# Designing a minibinder against UPF0225 protein PS2015_2997

The target is UPF0225 protein PS2015_2997 from Gammaproteobacteria.

Target sequence: MDKDKCYPQTCPCDSGKRYAACCGPLHTGKHHARTAKQLMRSRYSAFAIGGLGDYLLQTWHPDTRPAVSAQDMGASDTDWVKLEVLDSSQSGDSAMVEFKAYWCDDDGQVQVHHERSRFIRVGGRWYYVDAVSTFGA

Starting binder: MSLEARLAELRAELYGAPDPEGREAYLRAARRLRERDLRVLREFLDRGIYFLAERVLRRIFGGAASRRALSEEVMRRVREVVRQ

Structure prediction before any mutation:
């Protein structure tokens, strides 16, 4: 993690926990996500904080990972304001997480990214794979 | 036709023709389009990662006109324009 960056006290993933006790240890690599839901929350926090493109790429499955730099992945151009986890399920090393992520556009209107996402566990580590469905606007 | 002109036409189709001031601001933003931004946009579109593709588009065209979340169908059309 960039030591010169100011990190939030409250975790952006809306778990209600402090960052240092929630997503922070995952972002530093001290811990690895134990579930797909935990990974999804930590990836949302990484998008919301910005500058964590290395974490986002590391946790993206190689088969589906976009070929972009960490700088481009970690660009914090979207004002993410809320996360709502709607459902999660796991069968062996496969999992699904459905969520709504809310962001404010430049006109002050709240927009929604609604996704049902696929995750797989390889070598004991969870990875984001892709969106199985997205729900429009 | 240049890429910036093709993107301008697509935007006008999606949002309607902008007023003269909005059109001029959009054209100024499009002229500053960097090759790196296009490469990143193409990669996200080719992978179907539309919320990140949309973020790149908002950065390129933001500040000049209203920005709204784009549908998957719209993103497929943007992909076709950008791939040329």
């Amino acid at each position: 993690m960039d030591k010169d960056k100011c990190y939030p006290q409250t975790c952006p993933c809306d778990s209600g926990k402090r960052y240092a006790a929630c997503c922070g240890p995952l972002h530093t690599g001290k811990h690895h996500a134990r579930t797909a839901k935990q990974l999804m929350r930590s990836r949302y926090s990484a998008f919301a904080i910005g500058g964590l493109g290395d974490y986002l790429l590391q946790t993206w499955h190689p088969d589906t990972r976009p070929a972009v730099s960490a700088q481009d992945m970690g660009a914090s151009d979207t004002d993410w304001v809320k996360l709502e986890v709607l459902d999660s399920s796991q069968s062996g090393d496969s999992a699904m997480v459905e969520f709504k992520a809310y962001w404010c556009d430049d006109d002050g209107q709240v927009q929604v990214h609604h996704e049902r996402s696929r995750f797989i566990r390889v070598g004991g580590r969870w990875y984001y794979v892709d969106a199985v469905s997205t729900f429009g606007a | 036709m240049s890429l910036e002109a093709r993107l301008a036409e697509l935007r006008a189709e999606l949002y309607g023709a902008p007023d003269p001031e909005g059109r001029e601001a959009y054209l100024r933003a499009a002229r500053r389009l960097r090759e790196r931004d296009l490469r990143v946009l193409r990669e996200f579109l080719d992978r179907g990662i539309y919320f990140l593709a949309e973020r790149v588009l908002r950065r390129i065209f933001g500040g000049a006109a209203s920005r709204r979340a784009l549908s998957e169908e719209v993103m497929r059309r943007v992909r076709e324009v950008v791939r040329q």

Every structure and binding outcome described here is a computational prediction, not a measurement.

## 1. R47F+F51Y

R47F+F51Y is predicted to destabilize the complex severely. In the starting binder, R47 on helix 3 hydrogen-bonds to the backbone of target D63 and R65, while F51 on helix 4 rests against target F47, W80 and H113. Phenylalanine cannot make those hydrogen bonds, and tyrosine adds a hydroxyl to a largely aromatic contact. No reliable pose emerges, and either mutation could be responsible.

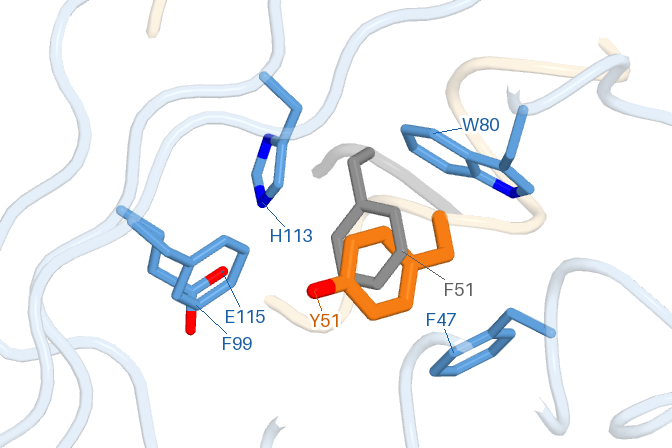
F51Y overlaid on the earlier pose near target F47, W80 and H113, with the old side chain gray, the new one orange and target residues blue. In every panel, a dashed line is a polar contact in that particular model; the discussion ignores those that don't recur across predictions.

## 2. V40W+R59K

This variant is predicted to bind far worse. Binder V40 on helix 3 lies against target D72, and R59 on helix 4 forms a salt bridge with target D77. Lysine keeps the charge, so tryptophan's bulk is a plausible culprit, but the variant's placement is too uncertain to tell.

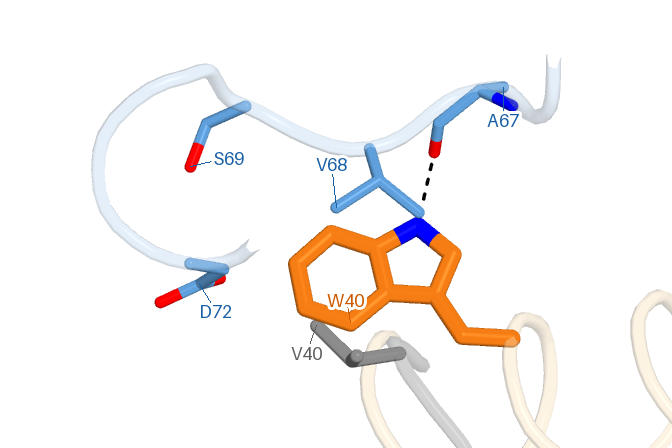
V40W beside target V68, S69 and D72.

## 3. F51R+E73L

F51R+E73L is predicted to be very damaging. Binder E73 on helix 5 has no lasting target contact, whereas F51 sits among aromatic target residues. A charged side chain probably suits that patch poorly, although there is no dependable pose to confirm it.

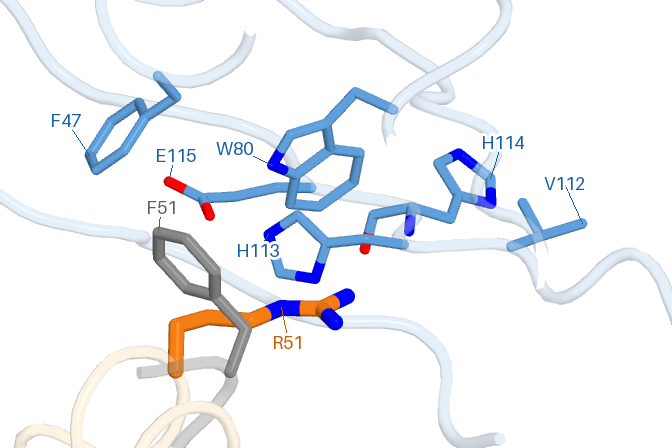
F51R overlaid on the earlier pose near target F47, W80 and H113.

## 4. R47S+R58M

The pair is predicted to impair binding greatly. Serine is probably too short to reach the target backbone as binder R47 does. On helix 4, methionine could mimic R58's packing against target W103, but not its hydrogen bond to target T78. The binder finds no convincing position, leaving the cause unresolved.

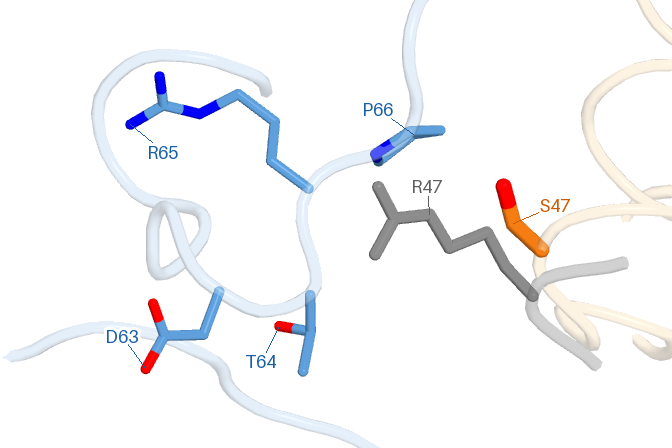
R47S beside target D63, T64, R65 and P66.

## 5. F51I+A69S

F51I+A69S is predicted to be tolerated. Binder I51 loses target F47 but keeps W80 and H113, suggesting that a branched hydrocarbon can stand in for the ring. In a binder loop, S69 only grazes target G136, where alanine lay against A137. With no gain, the starting binder remains the working design.

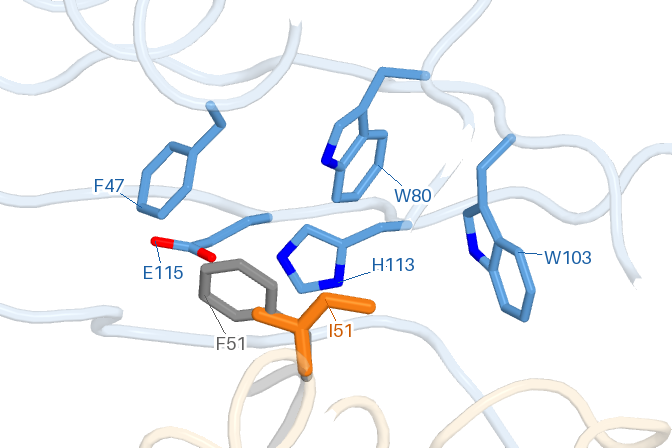
F51I among target F47, W80 and H113.

## 6. R11L+S66R

R11L+S66R is predicted to stabilize the complex and becomes the working design. Position 11 on helix 1 stays off the interface. Loop residue S66 had no lasting contact, but arginine reaches target D107, an acidic neighbor that may favor its charge. Binder E72 also gains a hydrogen bond to target T134, and R47 gains packing against target R65 while losing its bond to D63. The benefit cannot be assigned to one mutation.

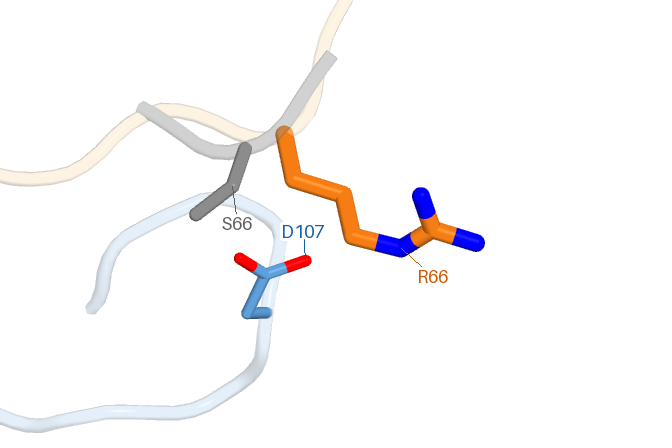
S66R beside target D107.

## 7. V40M+F51T

This variant is predicted to bind much worse than the working design. Binder M40 preserves valine's contacts with target V68 and D72, but small, polar T51 keeps only target H113, which suggests an underfilled aromatic patch. Binder R55 gains a salt bridge to target D77 but leaves A75, and R58 loses its bond to target T78.

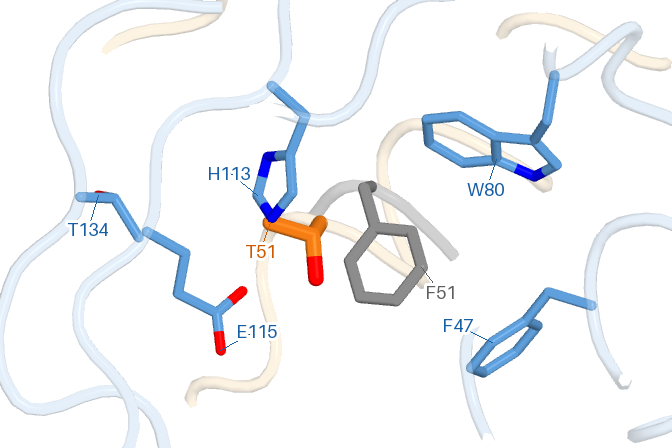
F51T near target F47, W80 and H113.

## 8. E43R+R68K

E43R+R68K is predicted to destabilize the complex sharply. Binder E43 on helix 3 lies along target P66, A67 and V68 and hydrogen-bonds to the A67 backbone, while loop residue R68 has no stable partner. Replacing a hydrogen-bond acceptor with a longer, positive donor is the likelier problem, though no trustworthy pose is available.

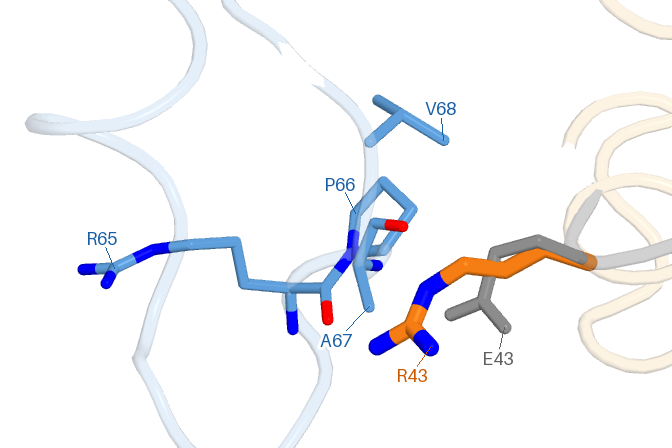
E43R overlaid on the earlier pose beside target P66, A67 and V68.

## 9. L38I+V74A

L38I+V74A is predicted to improve binding, and both mutations join the working design. Neither position, on helices 3 and 5 respectively, holds a target contact before or after. Binder R68 now meets target Q111, while R58 loses its bond to target T78. These contacts do not explain the gain, which might come from packing within the binder.

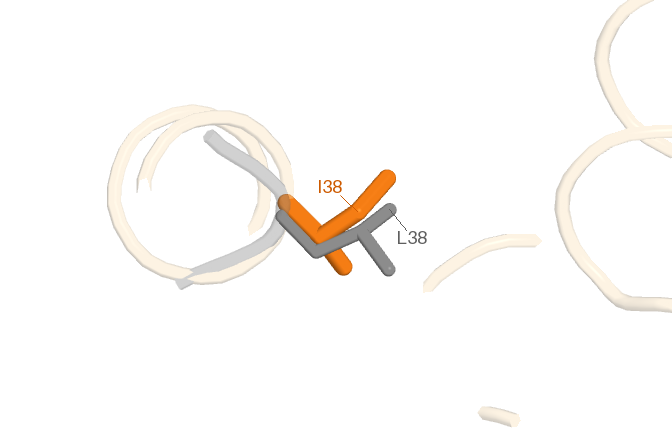
L38I, with no target residue close enough to draw.

## 10. R36E+R58A

R36E+R58A is predicted to be highly damaging. Binder R36 on helix 3 forms a salt bridge with target D72, and glutamate puts like charges together instead. Alanine at 58 no longer reaches target W103. Neighboring binder residues V40 and E43 lose packing too. Repulsion and lost contact probably outweigh new salt bridges from binder R55 and R66 to target D77 and D107.

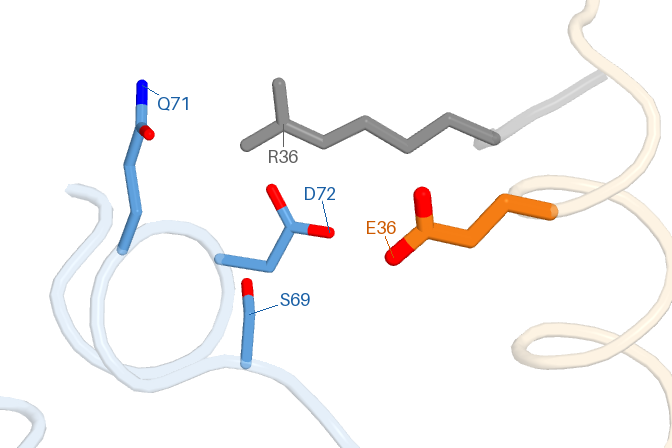
R36E near target S69, Q71 and D72.

## 11. E43P+R47K

This variant is predicted to bind worse. Proline, which tends to disrupt helices, loses all of binder E43's contacts with the target's P66–V68 loop. The binder adopts a different pose, with K47 leaving target T64, R65 and P66 for a salt bridge to D130 and hydrogen bonds to A131 and T134. The new arrangement apparently does not compensate for the old.

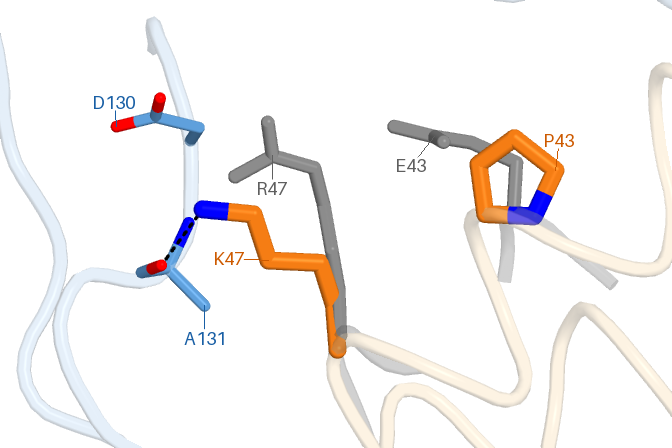
R47K+E43P with target D130 and A131, the old binder overlaid on the new pose.

## 12. A17D+M75L

A17D+M75L is predicted to leave binding essentially unchanged and is not kept. Both positions, in a loop and on helix 5, stay off the interface. Gains elsewhere, including a salt bridge from binder R66 to target D107, may offset losses such as the bridge from binder R59 to target D77.

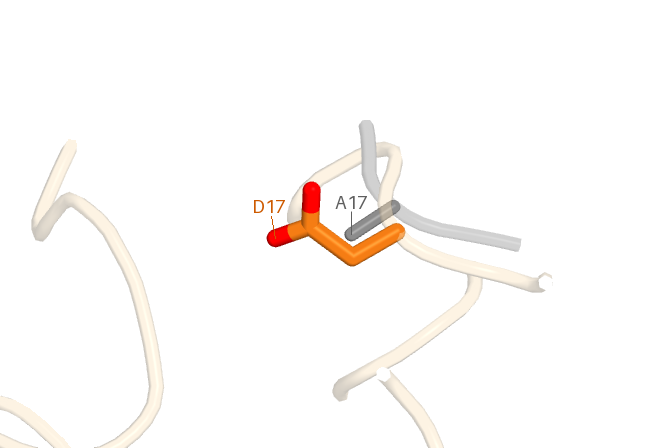
A17D, with no target residue close enough to draw.

## 13. L27R+E35P

The pair is predicted to be tolerated, without benefit. Neither position, on helices 2 and 3, engages the target with either side chain. Binder R58 regains target T78 while R68 loses target Q111, and the working design stays as it is.

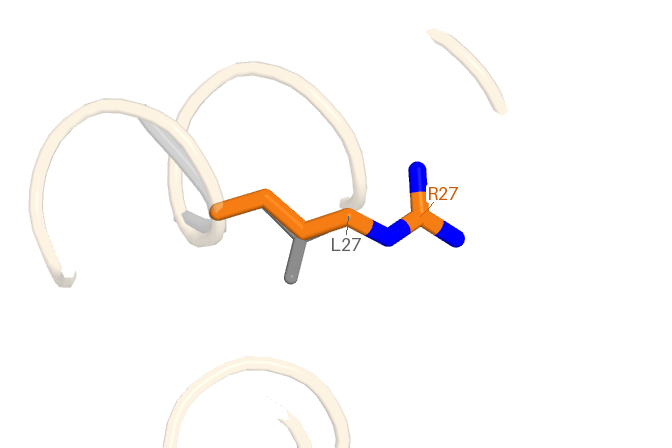
L27R, with no target residue close enough to draw.

## 14. F51Y+R55V

F51Y+R55V is predicted to impair binding severely. Binder R55 on helix 4 hydrogen-bonds to the backbone of target D72, M73 and A75, which valine's side chain cannot do. The pose shifts, bringing V55 against target T78, W80 and W103, while Y51 retains only H113. Losing both the hydrogen bonds and the aromatic fit plausibly explains the decline.

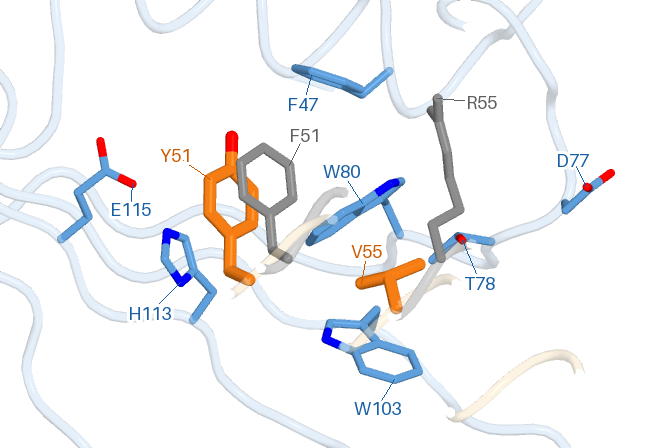
R55V+F51Y near target F47, T78, W80, W103 and H113.

## 15. L27R+G62S

This variant is predicted to bind about as well as the working design and is set aside. Binder R27 again makes no lasting contact. On helix 4, S62 merely brushes target D106, as glycine does, so its hydroxyl appears to add little.

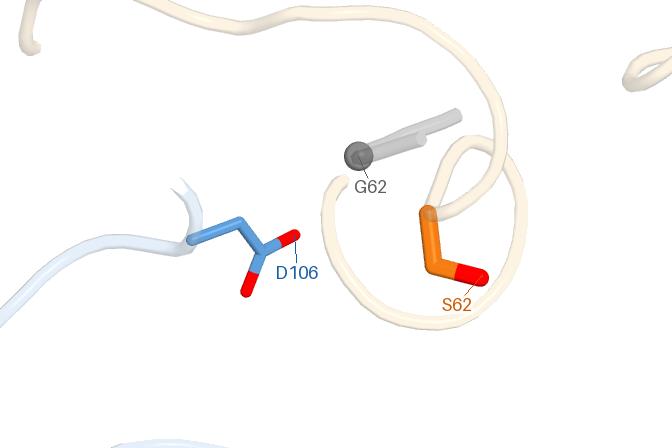
G62S near target D106.

## 16. L33I+M75L

L33I+M75L is predicted to be neutral and is not carried forward. These conservative swaps, in a loop and on helix 5, both lie off the interface. Binder R67 gains a salt bridge to target D106, while R68 loses target Q111.

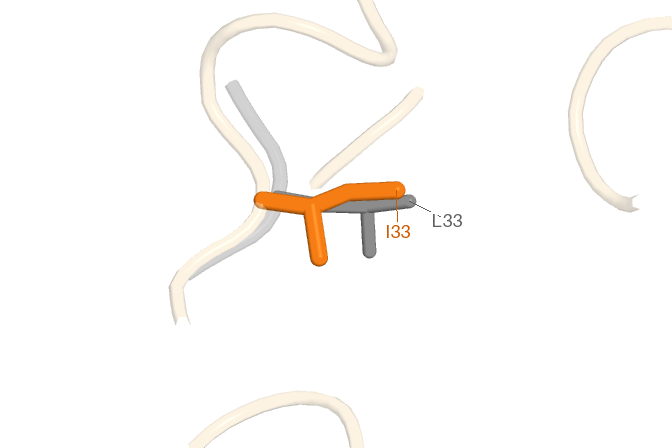
L33I, with no target residue close enough to draw.

## 17. R47W+G62R

R47W+G62R is predicted to be tolerated but is not adopted. Binder W47 gives up arginine's backbone hydrogen bonds and lies against target T64 and P66, while R62 only skims target D77 and D106. Broad packing may substitute for hydrogen bonding here, so an aromatic residue at 47 is not by itself an explanation for variant 1.

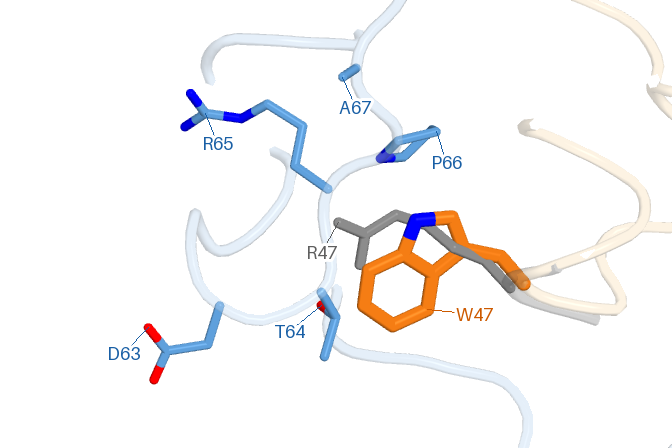
R47W beside target T64, R65 and P66.

## 18. F44Y+F51M

F44Y+F51M is predicted to bind far worse. Binder F44 on helix 3 nestles against target P66, V68 and M73, but tyrosine keeps only P66, perhaps because its hydroxyl fits this nonpolar site poorly. M51 keeps target F47 but loses W80 and H113. The pose shifts, and binder R59 loses its salt bridge to target D77.

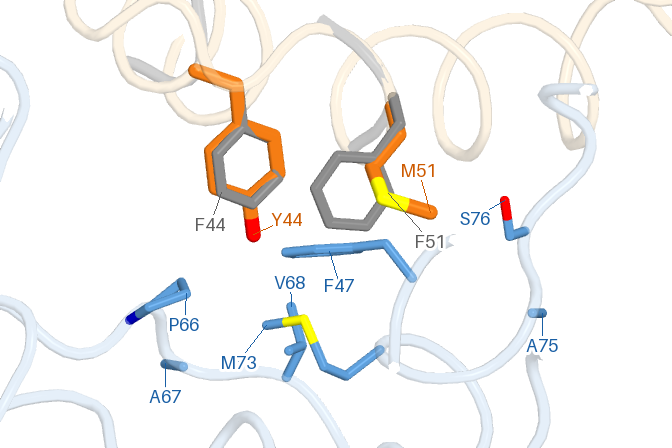
F44Y+F51M near target F47, P66, V68 and M73, the old binder overlaid on the new pose.

## What the target wants from a binder

The best design is variant 9, carrying R11L+L38I+S66R+V74A. It has a confidently modelled interface and is predicted to bind far better than the start.

Final binder: MSLEARLAELLAELYGAPDPEGREAYLRAARRLRERDIRVLREFLDRGIYFLAERVLRRIFGGAARRRALSEEAMRRVREVVRQ

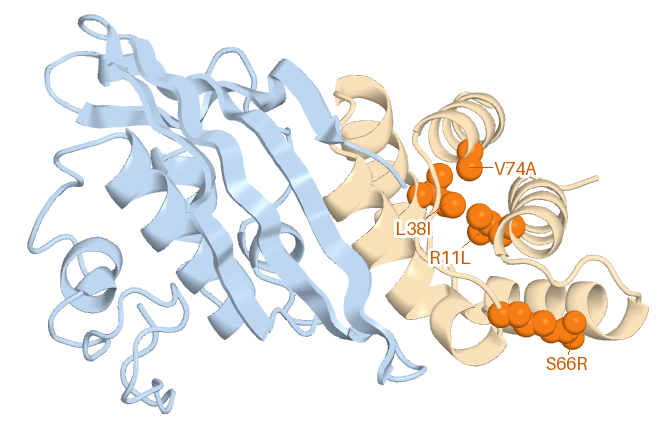
The final complex, with the target pale blue, the binder pale orange and side chains that differ from the start as orange spheres.

The predictions favor preserving the face formed by binder helices 3 and 4, since both improvements come from outside it. At its nonpolar center, binder F44, I49 and L52 cover target F47, W60, P66, V68 and M73, with V40 alongside. Position 51 favors phenylalanine or isoleucine, both of which reach target W80 and H113.

Around this center, the predictions favor positive R36 and R59 opposite target D72 and D77, and E43 and R55 for hydrogen bonds to the target backbone. Position 47 accepts arginine or tryptophan against the target loop at P66, and long R58 reaches target W103.

Mutations to avoid include a negative charge at 36, arginine or proline at 43, tyrosine at 44, valine at 55, and tyrosine, arginine, threonine or methionine at 51. Each appears only in variants predicted to bind worse, but always with a second mutation, so its individual effect remains an inference.